The starting design was a 64-residue minibinder set against a nuclear transport factor 2 family protein from an unclassified Novosphingobium. It paired its first strand with a strand of the target and laid its second helix across a largely hydrophobic surface alongside. All structures and outcomes here were computed, and none was measured.

Target sequence: MQDAYEIQQVINTYSQAASIGDWDRAVGTYLPDGVWAIPHLGMTLDGAEAIRAALVQFMDTMDYVLQLNTPALVTVTGDTARATSSIRESGKTKGKLQAFEYLGMYEDELVRTAQGWRFSERVFRGIGTSHFPMESGEAH

Starting binder: PKKIRFDLEILSATIDGHESDDPPFFRFLLLVLNYLEENADDLSEEERELYSELKDFIKDYLSN

Here is the predicted structure of the unmutated complex.
Amino acid sequence: MQDAYEIQQVINTYSQAASIGDWDRAVGTYLPDGVWAIPHLGMTLDGAEAIRAALVQFMDTMDYVLQLNTPALVTVTGDTARATSSIRESGKTKGKLQAFEYLGMYEDELVRTAQGWRFSERVFRGIGTSHFPMESGEAH
Amino acid sequence: PKKIRFDLEILSATIDGHESDDPPFFRFLLLVLNYLEENADDLSEEERELYSELKDFIKDYLSN
Repeated sequence: MQDAYEIQQVINTYSQAASIGDWDRAVGTYLPDGVWAIPHLGMTLDGAEAIRAALVQFMDTMDYVLQLNTPALVTVTGDTARATSSIRESGKTKGKLQAFEYLGMYEDELVRTAQGWRFSERVFRGIGTSHFPMESGEAH
Repeated sequence: PKKIRFDLEILSATIDGHESDDPPFFRFLLLVLNYLEENADDLSEEERELYSELKDFIKDYLSN
């Protein structure tokens, strides 16, 4: 169970870092040659550097985003692991009074390194999206 | 070496199946558009067709 806890922390680290724009920390959860695949869009990003560049570009389209993840189902086999979790991503489109939600599943492969567990691959499978108008941003 | 790999058939079908005002997909499609623009001199005919479709899709999105 210690490995499953550490793997959950890697997943939590990615989601939280991505939500606050800490791209170095988010990408740091991947191996340098880690892969981010999005099969329903036919897309694959090879390497942490490409993943980082994509995350930066995504933030340029949004005022904010929040990524929430569930507890993961983890299977550890020696120095490799697989984990599956659900994700809800909510955000606001820059320049529009429009919010969105993106629901999906991550299927993750991880390897144990000297620095801890790292993603060798994350596969995002989209479940559904919605968008809706917002009132102008007000502090409460 | 390529940093972004994509399946042209799946991506084209995805564009055909989505509304122009779908923000979660817009950012991914914009990523592909920017990649195709950066490699404009080396596009296959299929990639040029995808590029044209993406430009129209994103133009419609930005008009809303």

Binder Lys3, Arg5 and Asp7 made backbone hydrogen bonds to target Asp46, Thr44 and Gly42, respectively. On the second helix, Pro24, Phe25, Phe28 and Leu31 supplied much of the packing, while Arg27 formed a salt bridge with target Glu89. Each round changed the binder and was compared with the reference, the best design up to that point.

The first round combined Arg5Leu, Phe28Ile and Leu31Lys, which greatly worsened predicted binding. The variant could not be placed reliably on the target. Arg5 had formed a salt bridge with target Asp46, while Phe28 and Leu31 had both covered target Met43 and Phe58. Losing the charge pair, shrinking the ring or putting lysine against a hydrophobic surface could each have been responsible.

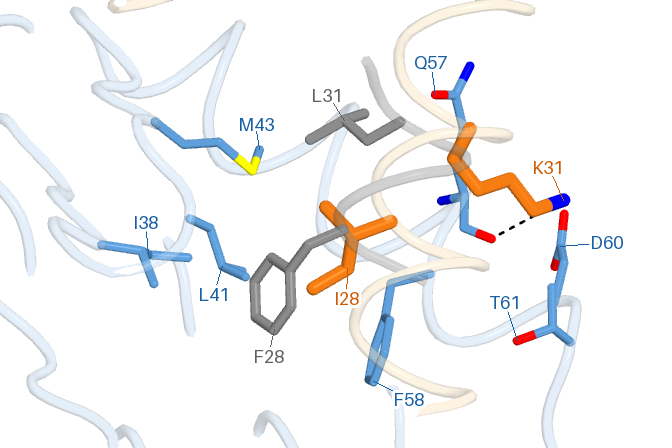
Phe28Ile and Leu31Lys near target Met43 and Phe58, with old side chains gray, new ones orange and target residues blue. The close-ups each come from a single predicted structure, whose polar contacts are dashed; the discussion ignores those that don't recur across predictions.

The Ile4Val, Phe25Trp and Leu31Glu variant was expected to bind far more weakly than the reference. Its pose was also uncertain. Ile4 had only grazed the target, but Phe25 had rested on target Leu41 and Tyr102, among others. Position 31 again brought a charge to a nonpolar patch, a plausible cost, though not an isolated one.

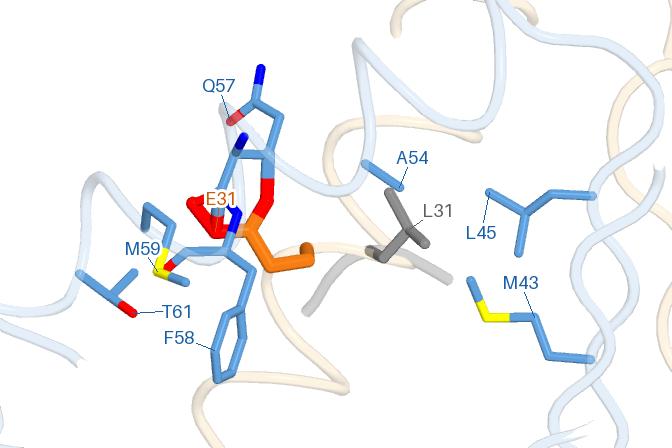
Leu31Glu with target Met43, Ala54 and Phe58.

For Tyr61Gln, predicted affinity fell. The tyrosine, on the third helix, had been linked to target Lys96 by a hydrogen bond involving backbone. The variant had no dependable pose, so its contacts offered no explanation.

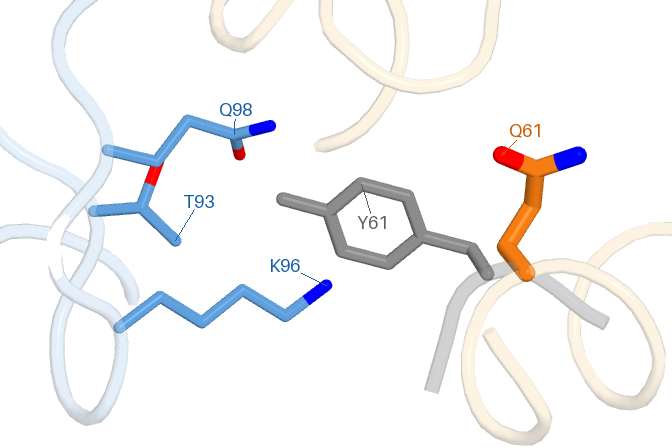
Tyr61Gln, laid onto the earlier pose, near target Thr93, Lys96 and Gln98.

Round four brought Ile4Gln, Pro24Arg and Phe26His, which sharply reduced modelled binding. No convincing complex emerged. Pro24 had sat against target Phe100, Tyr102 and Thr129, and Phe26 against target Thr61. A long, charged arginine may have fitted poorly where a compact proline had been, although the other changes could have contributed.

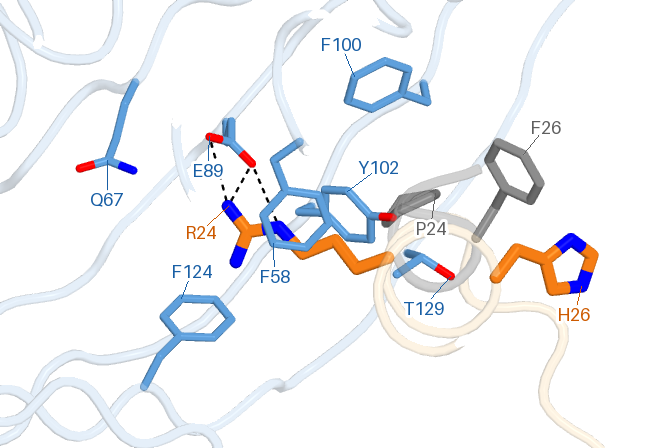
Pro24Arg and Phe26His with target Phe58, Phe100, Tyr102 and Thr129.

The Asp21Tyr, Asn34Arg and Tyr61Met variant was predicted to bind on par with the reference, and was not kept. Tyr21 preserved the backbone hydrogen bond to target His131, and Arg34 kept the bond to target Gln57 while adding packing there. Met61 made no lasting contact, suggesting that the link to target Lys96 was dispensable.

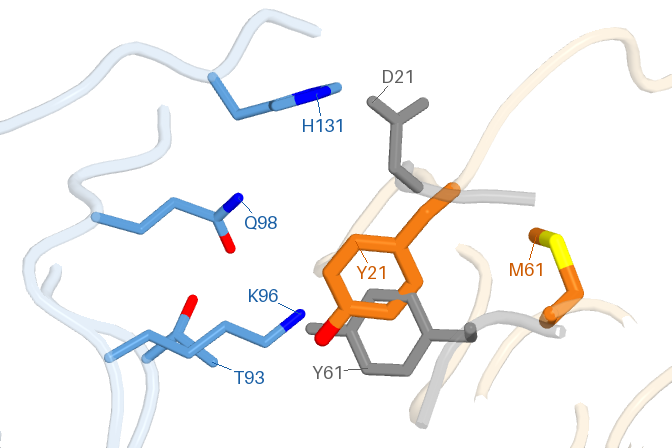
Asp21Tyr and Tyr61Met with target Lys96, Gln98 and His131.

For Pro24Val, predicted affinity rose, and this variant became the reference. Valine met the same target residues as proline had: Phe100, Tyr102 and Thr129. Binder Arg27 gained packing on target Thr61, while contacts with target Trp36, His40 and Lys96 disappeared. The branched side chain may have fitted the aromatic patch better, but the contacts alone did not explain the gain.

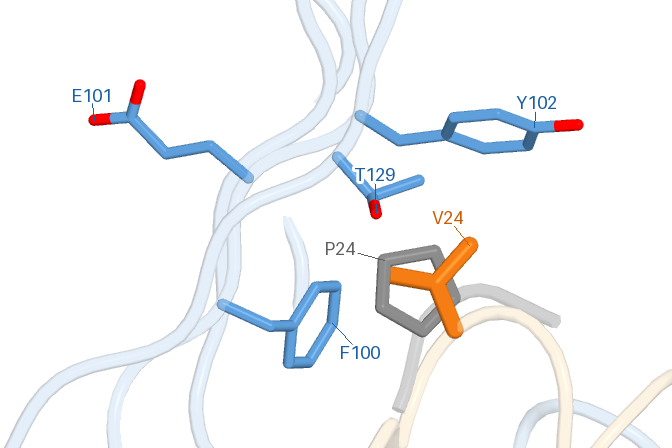
Pro24Val against target Phe100, Tyr102 and Thr129.

Next came Arg5Ile, Asp7Glu and Phe25Trp, which made predicted binding much worse. Ile5 held the backbone bond to target Thr44 but lost both the packing on it and the salt bridge to target Asp46. Glu7 behaved as the aspartate had, whereas Trp25 gave up the contact with target Leu41. The strands thus stayed paired, and the lost side-chain contacts were the likelier cause.

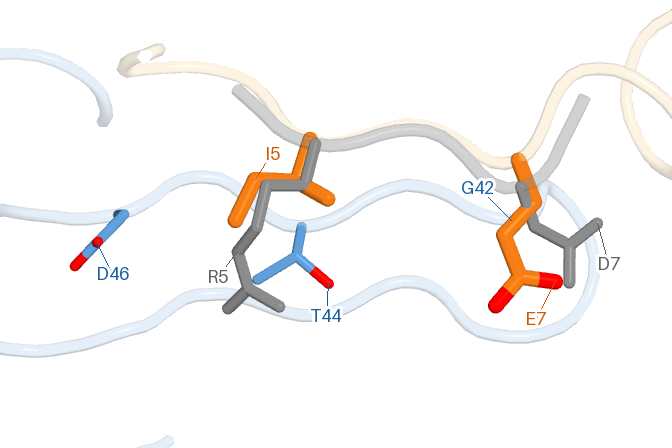
Arg5Ile and Asp7Glu beside target Gly42, Thr44 and Asp46.

The Arg5Gln, Pro23Ile and Leu30Ile variant was expected to bind far less tightly than the reference. Glutamine, polar but uncharged, likewise retained only the backbone bond. Ile23 lost the proline's packing on target His131, and binder Val24 came away from target Phe100. Position 30 stayed marginal, so the damage probably arose at the strand or the start of the second helix.

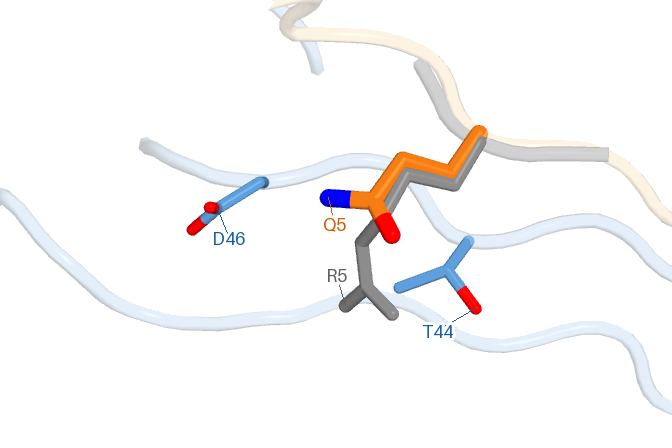
Arg5Gln beside target Thr44 and Asp46.

With Ile4His, Asp7Thr and Asp22Gln, computed affinity dropped steeply. His4 gained packing on target Leu45, and Thr7 kept the contacts with target Gly42. Gln22 lost the hydrogen bond to target Thr129, and the loop shifted its bonding, with binder Ser20 replacing Asp21 at target His131. That rearrangement may have mattered, but it could not be separated from the strand changes.

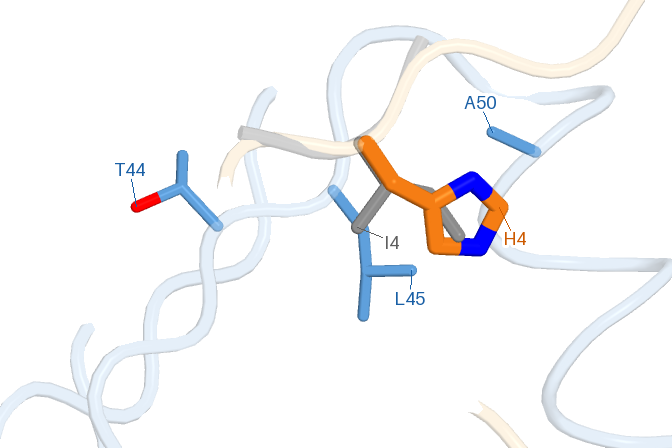
Ile4His near target Thr44, Leu45 and Ala50.

Round ten introduced Lys2Arg, Phe6Leu and Phe26Tyr, which improved predicted binding and were all carried forward. Arg2, like the lysine, only brushed target Asp46. Leu6 made less contact with target Met43 than the phenylalanine had, and Tyr26 stayed on target Thr61. No new contact accounted for the gain, and no single change could be credited.

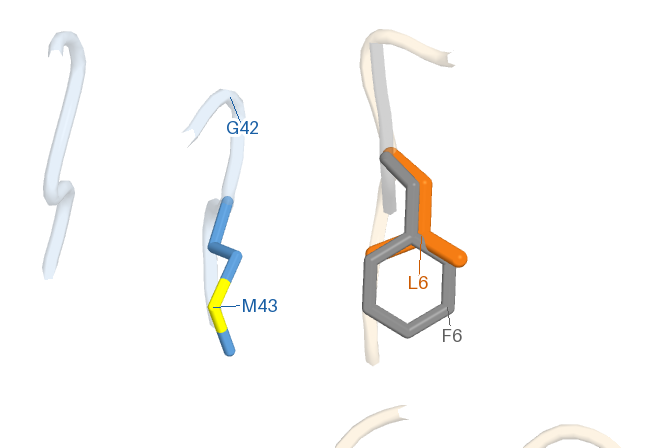
Phe6Leu beside target Gly42 and Met43.

The Ile4Thr variant was predicted to bind more weakly than the reference. Threonine packed on target Leu45, which isoleucine had scarcely reached, so an added contact did not guarantee a benefit. A polar group may have been a poor neighbour for that leucine, or the binder's own fold may have preferred a larger hydrophobic residue.

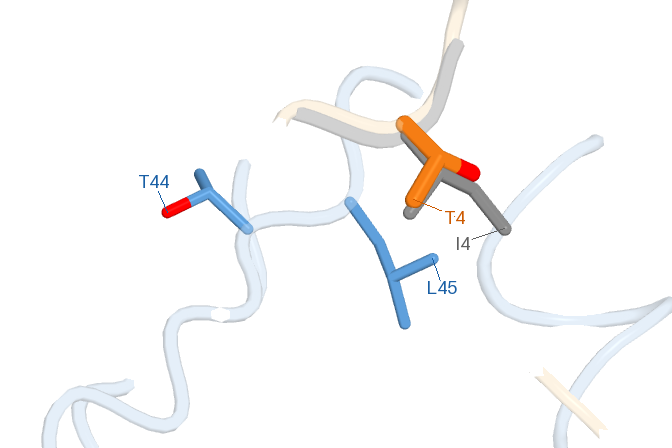
Ile4Thr beside target Thr44 and Leu45.

For Leu11Arg, Asp21Ser and Pro23Leu, modelled affinity fell a long way. The variant found no reliable placement. In the reference, Leu11 on the first helix had packed on target Leu41, while Asp21 and Pro23 had held target His131. Both sites were altered at once, and the charge introduced beside the target's leucine was one possible culprit.

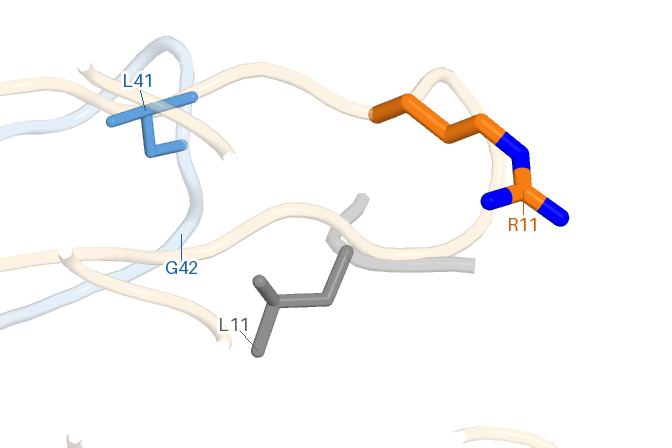
Leu11Arg, laid onto the earlier pose, near target Leu41 and Gly42.

The following round tried Arg5His, Leu11Gln and Arg27Tyr, which severely weakened predicted binding. The pose was again unresolved. These changes removed the arginines that had paired with target Asp46 and Glu89, and made position 11 polar. Arg27 had also packed on target Phe58 and Thr61, a double role that an uncharged tyrosine was unlikely to fill.

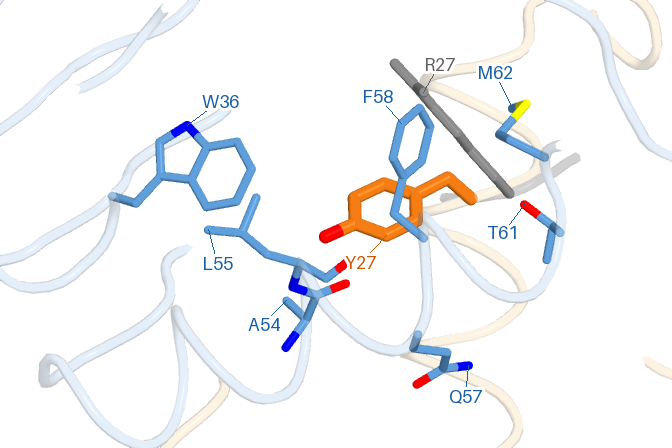
Arg27Tyr with target Gln57, Phe58, Thr61 and Met62.

The Lys3Pro variant was expected to bind about as well as the reference, which stayed in place. The backbone bond to target Asp46 survived. Proline has no amide hydrogen to donate, so the bond presumably used its carbonyl, and the lysine side chain seemed to add little.

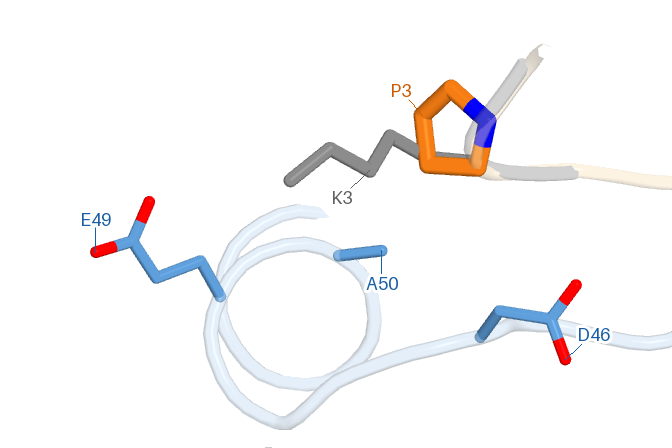
Lys3Pro near target Asp46, Glu49 and Ala50.

For Arg5Val, Asp21Glu and Phe28Ile, predicted affinity declined heavily. Val5 kept only its backbone bond, and Glu21 lost the hydrogen bonds to target His131. Ile28 still touched target Leu41, Met43 and Phe58 but no longer reached Ile38 or Tyr102. The ring had apparently spanned a site too wide for isoleucine, though any of these losses could have counted.

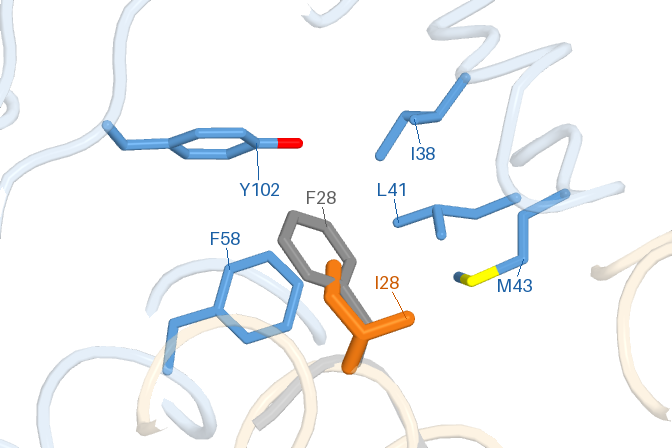
Phe28Ile among target Ile38, Leu41, Met43, Phe58 and Tyr102.

Another round made Ile4Leu, Pro23Ala and Leu31Val, which left predicted binding roughly unchanged and were not adopted. Leu4 packed on target Met43 and Leu45. Ala23 touched target Thr93 and made a backbone bond to His131, while binder Asp21 and Asp22 each lost a hydrogen bond. Val31 kept the leucine's partners and added target Gln57, consistent with that site accepting a smaller side chain that remained nonpolar.

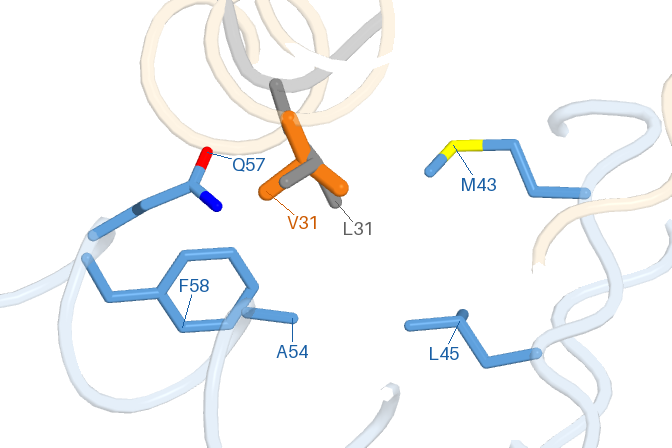
Leu31Val with target Met43, Ala54, Gln57 and Phe58.

The Lys3Pro, Phe25Leu and Leu30Ile variant was predicted to bind more strongly and became the reference. Pro3 kept its backbone bond, Leu25 eased away from target Leu41, and Ile30 remained peripheral. Binder Arg27 gained packing on target Met62. Since Lys3Pro alone had been neutral, the helix changes or the combination probably helped, perhaps by letting the helix settle.

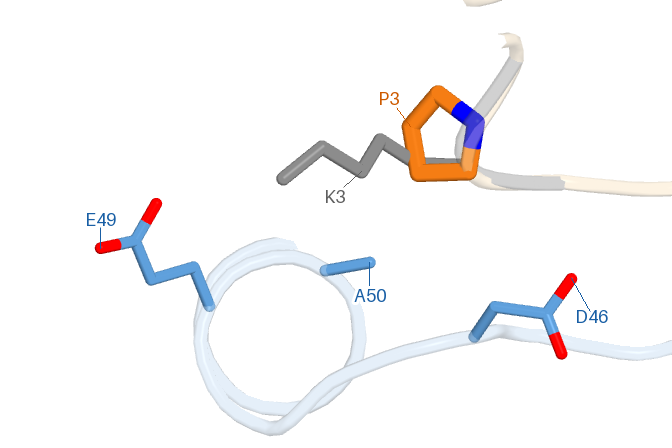
Lys3Pro beside target Asp46, Glu49 and Ala50.

That variant was the best overall, with a confidently modelled interface and far better predicted binding than the start. It carried Lys2Arg, Lys3Pro, Phe6Leu, Pro24Val, Phe25Leu, Phe26Tyr and Leu30Ile.

Final binder: PRPIRLDLEILSATIDGHESDDPVLYRFLILVLNYLEENADDLSEEERELYSELKDFIKDYLSN

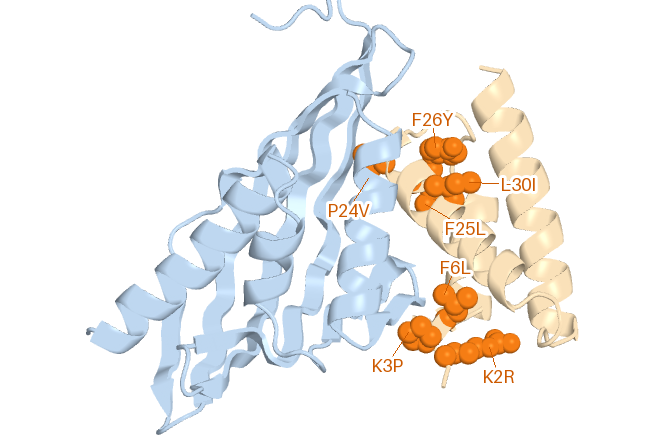
The whole final complex, with the target pale blue, the binder pale orange and side chains that differ from the start as orange spheres.

The predictions favored a binder that paired its backbone with target Gly42, Thr44 and Asp46 and kept Arg5 for the salt bridge. Every variant lacking that arginine fared far worse, though each carried other changes. On the second helix, they favored valine at 24 against target Phe100 and Tyr102, arginine at 27 facing target Glu89, phenylalanine at 28 across the hydrophobic centre, and leucine or valine at 31 against target Ala54 and Phe58. The best design also kept Ile10 and Leu11 on target Leu41, and Asp21 and Pro23 on target His131.

Threonine at binder position 4 and glutamine at 61 were each disfavored on their own. On the weaker evidence of combined changes, the predictions also argued against charge at 24 or 31, polar residues at 11, isoleucine or leucine at 23, tryptophan at 25 and isoleucine at 28.